The starting design is a 69-residue minibinder that lays three helices against its target, a bacterial adenine phosphoribosyltransferase.

Target: MNLRHYVRDIPDYPKKGITFFDITPILSTPKAFRYVIDQLYEKYKDCGADKIVAADARGFIFGAPLALKMGIGFVPIRKPGKLPYKNRCVTYDLEYGSDTLCMHVDAIEQGDKILMIDDLLATGGTAEGMIKLIREAGGEIVGAGFVIQLSFLDGDEVMRAADVKHDFLIGID

Starting binder: NEEEVRNYKYDSIYELFKSKLKKGVKITNKIFKKILREALEQLEKEGLDLSGVDEDGIDMMFRDFKKNQ

This is the structural model for those sequences.
Amino acid sequence: MNLRHYVRDIPDYPKKGITFFDITPILSTPKAFRYVIDQLYEKYKDCGADKIVAADARGFIFGAPLALKMGIGFVPIRKPGKLPYKNRCVTYDLEYGSDTLCMHVDAIEQGDKILMIDDLLATGGTAEGMIKLIREAGGEIVGAGFVIQLSFLDGDEVMRAADVKHDFLIGID
Amino acid sequence: NEEEVRNYKYDSIYELFKSKLKKGVKITNKIFKKILREALEQLEKEGLDLSGVDEDGIDMMFRDFKKNQ
Repeated sequence: MNLRHYVRDIPDYPKKGITFFDITPILSTPKAFRYVIDQLYEKYKDCGADKIVAADARGFIFGAPLALKMGIGFVPIRKPGKLPYKNRCVTYDLEYGSDTLCMHVDAIEQGDKILMIDDLLATGGTAEGMIKLIREAGGEIVGAGFVIQLSFLDGDEVMRAADVKHDFLIGID
Repeated sequence: NEEEVRNYKYDSIYELFKSKLKKGVKITNKIFKKILREALEQLEKEGLDLSGVDEDGIDMMFRDFKKNQ
């Protein structure tokens, strides 16, 4: 399957002259959605993860089905105020706004092997925040999987600097 | 309309960001974040409503900027 055909190019969004990449045709096309989950499964079925961690909201879309297919637990990461009960939170280095990621204090146990899943690797800011949060909770990151990587935004440099091996299904220049 | 308002918000961010970037400076993610923060803070102080501006739109704007550098 050519997965790139199920990513809609939206011209002039968010402003004139910019192309936005919309993944909703992947989600609405059962064969494409299954293909994404199956490809991520083939990459990670033997990685030894105890849990998948994914961020709100599009990370959940791929992380939860993959966790189910792998027979492992799923841990949502959300913005502050979205998770009742005790939270562990991290404010990751955003000089253009306060962005904080939270998870439940009991979501990850010391020594848990964690697979990170998200829809998109852009600048790597969200991934960097997730890495910090997982490691502060005592988790060991065994991999990070993305549906799309935007090659011009150097998110791969963030992943390498954090010593996290990552993969993606679609590279977009 | 909503499209024109969105375009105006992102145009304002893009142009102010561009004006703050020194000539000859290669834009890294670190420089982008720093200058973007300054631009957004200034626009908010000047009264621009940044509702509806999100990370996805900012990332696409930044990708466009880097491709055209």

Helix 1 meets the target loop carrying P14 and K15, and helix 2 leans on target E95 and Y96. Helix 3 crosses a largely hydrophobic surface that includes target I18, F20, F21, L150, F152 and L153. All structures and outcomes here are computed predictions, with no binding measured. Mutations are always in the binder, and each round starts from the parent, the best design so far.

## Round 1

The mutations are Y to E at position 10, D to T at 59, M to Y at 61 and R to Y at 63. Y10 rests on target P14 and K15, D59 on target A122, M61 on target I18, and R63 on target F21 and L153. The variant ranks far worse and has no reliable pose. Losing the Y10 ring or R63's hydrogen bond to the target D173 backbone may contribute.

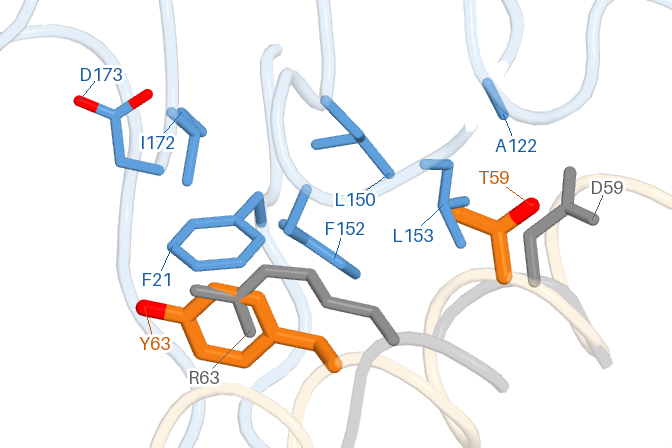
Positions 63 (R to Y) and 59 (D to T) with target F21, A122 and D173, showing old side chains in gray, new in orange and target residues in blue. These views use one predicted model apiece and draw its polar contacts as dashes; the discussion ignores those that don't recur across predictions.

## Round 2

This round changes L to E at position 36, G to Q at 57, F to I at 62 and R to F at 63. L36 touches target Y96, G57 grazes target P14, F62 meets target T123 and L153, and R63 bonds to target D173. The modelled interface deteriorates sharply, leaving placement uncertain. A charge at a hydrophobic contact is one of several possible causes.

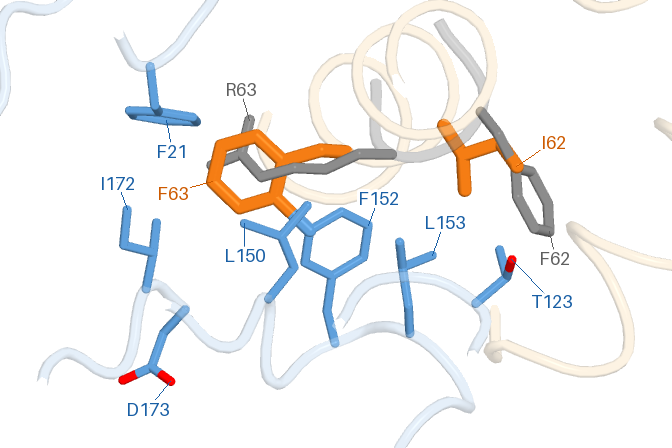
Positions 63 (R to F) and 62 (F to I) with target F21, T123, L153 and D173.

## Round 3

N to F at position 7 accompanies R to I at 37. N7 hydrogen-bonds to the backbone of target K16, and R37 to that of target E95. Predicted binding is much weaker, and no clear pose emerges. Neither new side chain can form those bonds, which may matter.

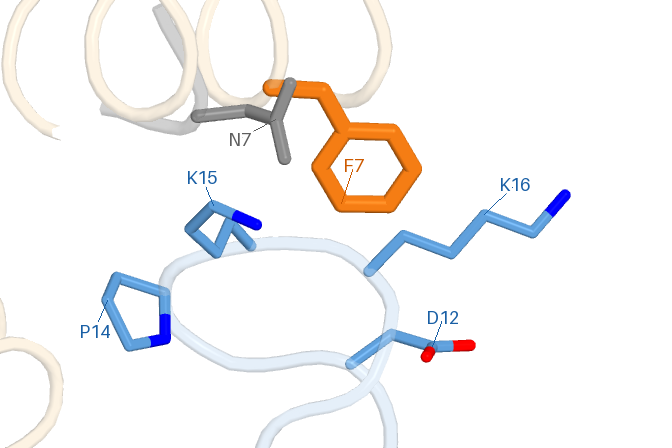
Position 7 (N to F) with target P14, K15 and K16.

## Round 4

Helix 3 receives D to F at position 59 and M to Y at 60. D59 touches only target A122, while M60 lies on target F20, F21 and L150. The variant ranks better and becomes the parent. Y60 keeps the methionine's partners, and F59 spreads across target E95, A122, T123, L150 and L153. A ring probably suits this mostly nonpolar patch better than a carboxylate, although either mutation could supply the gain.

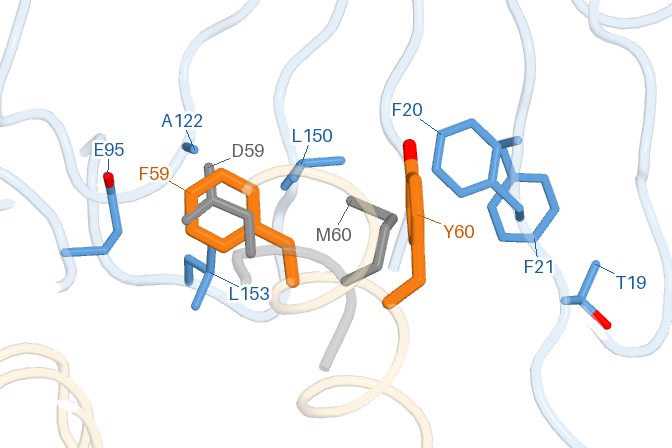
Positions 60 (M to Y) and 59 (D to F) with target F20, F21, A122 and L150.

## Round 5

F to H at position 59 alters the ring on that patch, and D to M at 64 alters a contact with target I18. The design ranks far lower and cannot be placed reliably. Histidine may be too polar for the patch.

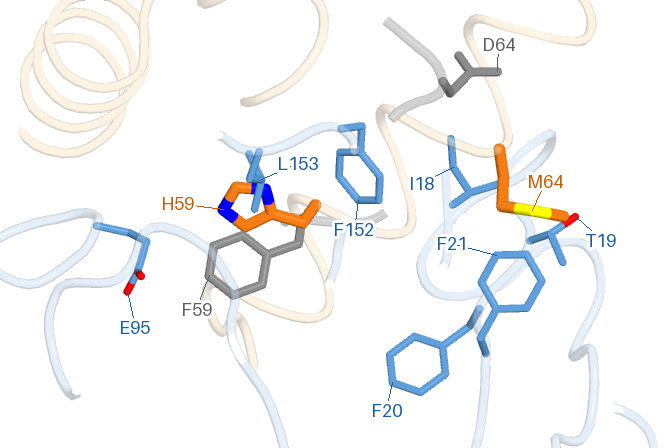
Positions 59 (F to H) and 64 (D to M), overlaid on the parent's pose, with target I18 and L153.

## Round 6

Y to Q at position 10 comes with M to L at 61. Y10 covers target P14 and K15, and M61 touches target K15 and I18. The result ranks far worse, with no dependable pose. Glutamine plausibly misses the flat contact that tyrosine offers proline, though leucine's branching could also interfere.

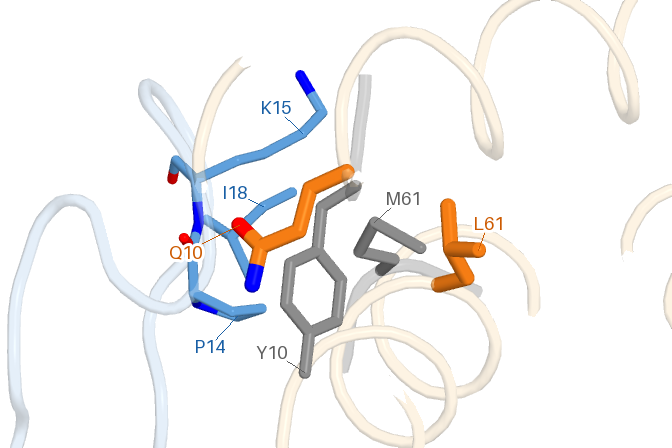
Positions 10 (Y to Q) and 61 (M to L), overlaid on the parent's pose, with target P14, K15 and I18.

## Round 7

The mutations are L to F at position 50, D to E at 56, F to Y at 62 and D to E at 64. L50 has no steady partner, D56 touches target F20 and pairs with target R58, F62 meets target L153, and D64 meets target I18. The modelled interface improves, and all four carry forward. E56 keeps its salt bridge and adds target L120, while Y62 adds target F152. F50 and E64 gain no partners. Extra reach with similar chemistry is a likely benefit.

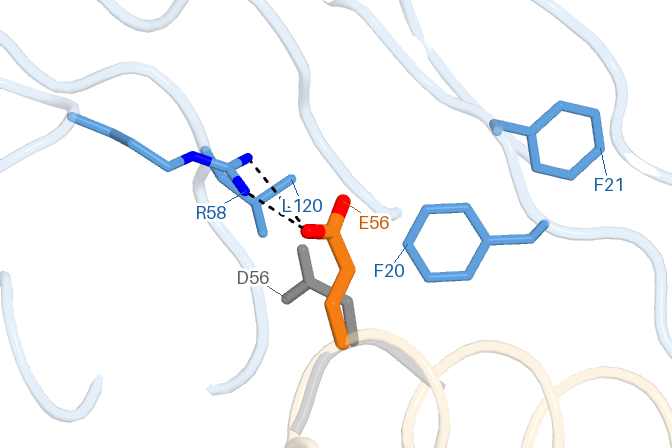
Position 56 (D to E) with target F20, R58 and L120.

## Round 8

V to I at position 5 and L to F at 48 change residues without steady target contacts. They come with G to I at 57, which grazes target P14 and F20, and F to Y at 59, on the target patch around L150. The variant ranks lower. I57 now packs against target P14 and F20, and Y59 adds target F152, but binder K26 loses a salt bridge to target E157. The contacts give no clear explanation.

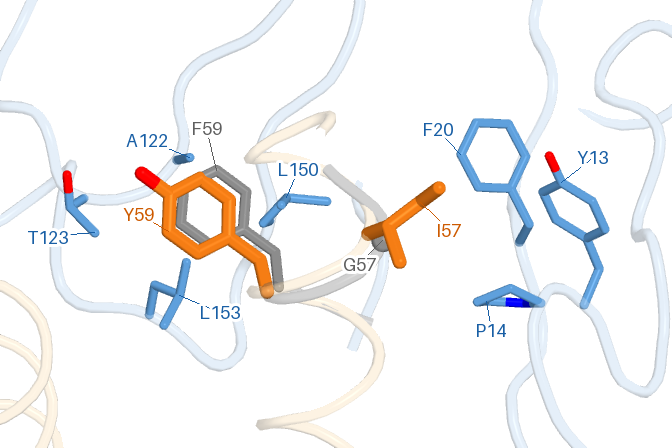
Positions 59 (F to Y) and 57 (G to I) with target P14, F20, A122 and L150.

## Round 9

R to Y at position 6 is paired with K to Y at 34. R6 hydrogen-bonds to the target P14 backbone, and K34 lies against target Y96. Predicted binding is much weaker. The binder shifts, and neither tyrosine holds a target contact. Rigid rings may be unable to follow the paths of the flexible originals.

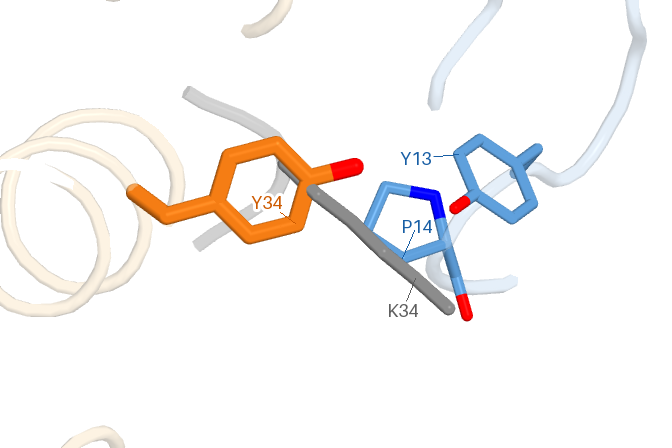
Position 34 (K to Y), with the parent overlaid on the new pose and target Y13 and P14 drawn.

## Round 10

E to N at position 56 replaces the partner of target R58, and Y to I at 62 replaces the ring on target F152 and L153. The design ranks worse. N56 retains only target F20, and I62 scarcely reaches target L153. The lost salt bridge and thinner packing are both plausible causes.

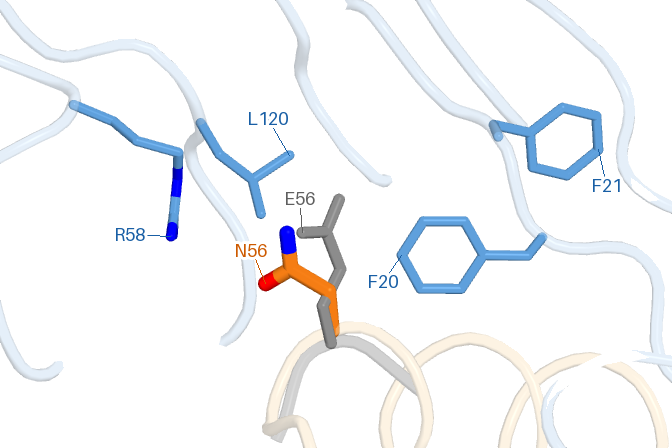
Position 56 (E to N) with target F20, R58 and L120.

## Round 11

The changes are N to D at position 7 and G to A at 57. In the parent, N7 only brushes target P14 and K15, and G57 brushes target P14 and F20. The variant ranks higher and becomes the parent. D7 forms a salt bridge with target K15, and A57 settles against target P14 and F20. Charge pairing, a gap-filling methyl group or both may account for the gain.

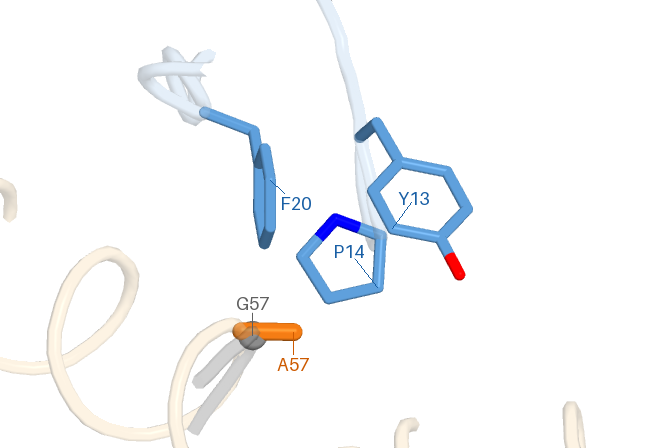
Position 57 (G to A) with target Y13, P14 and F20.

## Round 12

This round combines D to W at position 7, D to Y at 54, Y to I at 60 and Y to N at 62. D7 pairs with target K15, D54 skims target F20, Y60 lies on target F20, F21, L150 and I172, and Y62 on target F152 and L153. The variant ranks far lower, its placement unresolved. Removing a salt bridge and two packed rings probably costs too much.

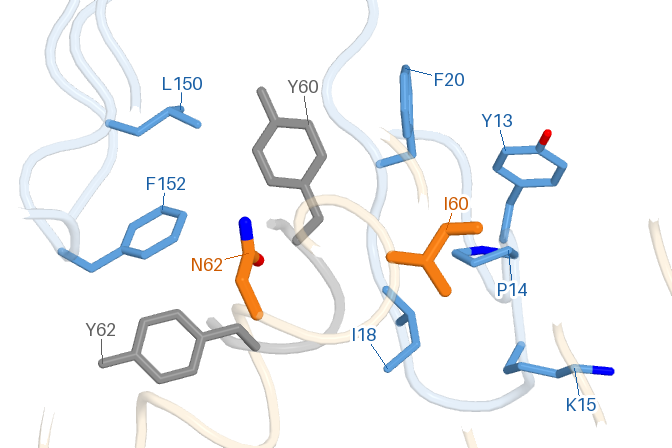
Positions 60 (Y to I) and 62 (Y to N), overlaid on the parent's pose, with target F20, L150 and F152.

## Round 13

Y to D at position 10 and A to Y at 57 both replace residues touching target P14. The modelled interface deteriorates greatly, with no trustworthy pose. Aspartate may lack the surface needed at 10, and tyrosine may crowd 57.

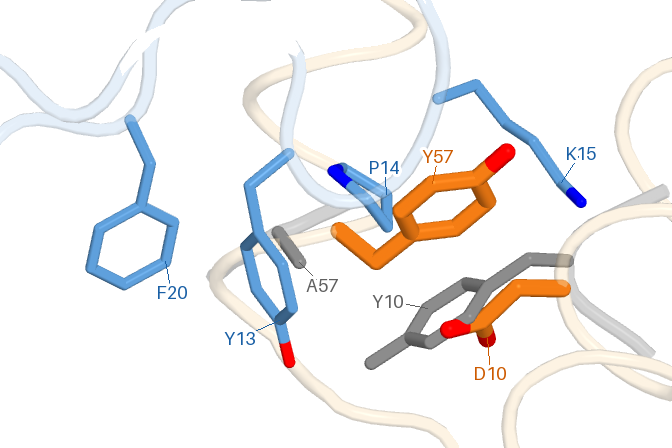
Positions 57 (A to Y) and 10 (Y to D), overlaid on the parent's pose, with target P14, K15 and F20.

## Round 14

Y to V at position 10 comes with F to L at 50. Y10 covers target P14 and K15, and in this parent F50 reaches target Y96. The design ranks far worse. V10 keeps only target P14, and L50 loses steady contact, suggesting that the smaller side chains fall short.

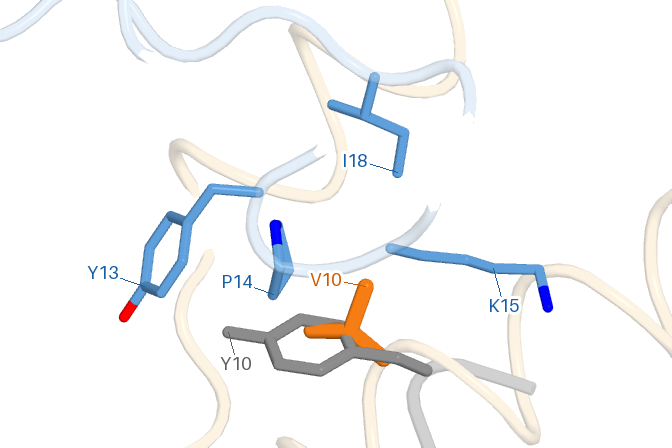
Position 10 (Y to V) with target P14 and K15.

## Round 15

The mutations are F to S at position 59 and E to I at 64. F59 spans target A122, T123, L150, F152 and L153, while E64 touches target G17 and I18. Predicted binding is far weaker, and the pose is uncertain. Serine probably leaves the hydrophobic patch uncovered.

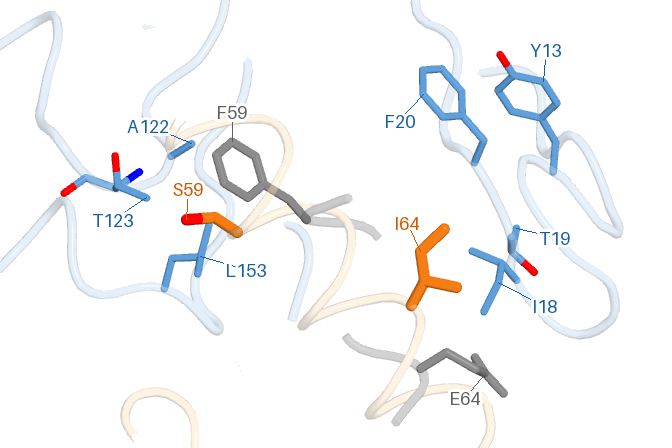
Positions 59 (F to S) and 64 (E to I), overlaid on the parent's pose, with target I18, A122 and L153.

## Round 16

D to Q at position 7 and Y to L at 10 alter two partners of target K15. The variant ranks lower. Q7 makes only glancing contact, and L10 touches target P14 alone. A looser hold on the target lysine is the likely cost.

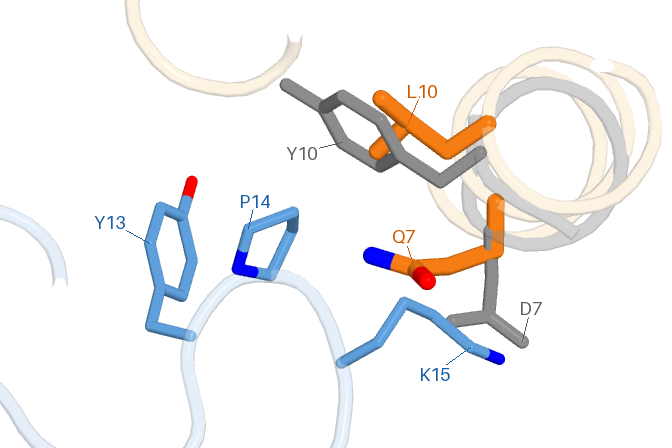
Positions 10 (Y to L) and 7 (D to Q) with target P14 and K15.

## Round 17

F to K at position 59 accompanies R to F at 63. F59 covers the target patch around L150, and R63 touches target F21, F152 and I172 while bonding to target D173. The design ranks far worse, without a credible pose. Charge on a nonpolar surface and a lost backbone bond could each contribute.

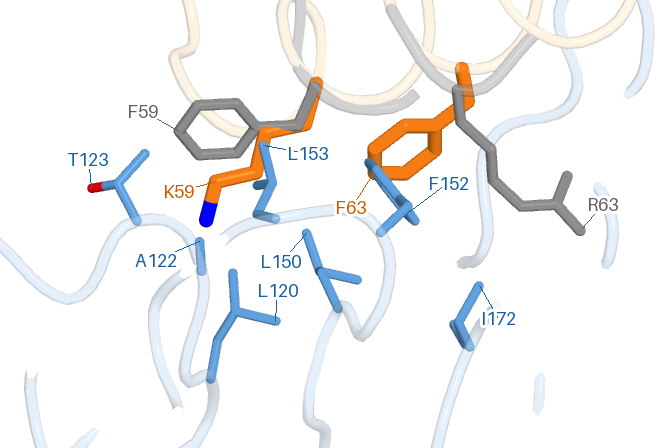
Positions 63 (R to F) and 59 (F to K), overlaid on the parent's pose, with target L150, F152 and I172.

## What the target asks of a binder

The best design is the one from round 11, which also carries the mutations of rounds 4 and 7. It ranks far better than the start, and its interface is confidently predicted.

Final binder: NEEEVRDYKYDSIYELFKSKLKKGVKITNKIFKKILREALEQLEKEGLDFSGVDEEAIFYMYREFKKNQ

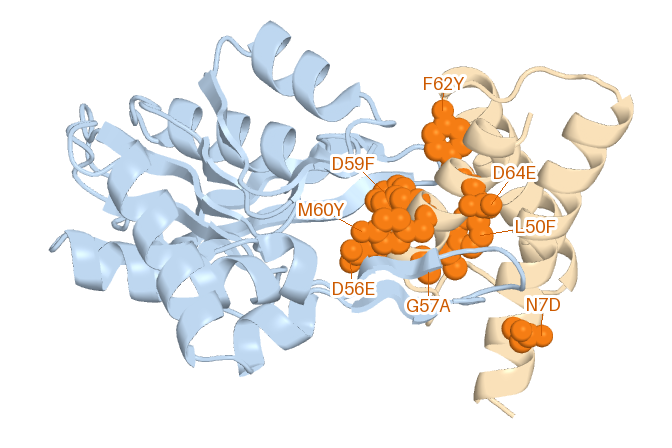
The final complex, with the target pale blue, the binder pale orange and side chains that differ from the start as orange spheres.

Because no mutation is tested alone, preferences at single positions are inferences. The predictions favor an aromatic face on helix 3, with binder F59, Y60 and Y62 covering target F20, F21, L150, F152 and L153, and a small alanine at 57 against target P14 and F20. Around this core, they favor acidic side chains at binder positions 7 and 56, paired with target K15 and R58. They also favor keeping binder Y10 on target P14 and K15, binder F50 by target Y96, and binder R63 bonded to the target D173 backbone.

The changes to avoid, on these predictions, are polar or charged replacements for F59, bulky residues at 57, nonaromatic residues at 10 or 62, and rings in place of the binder's hydrogen-bonding R6 and R63.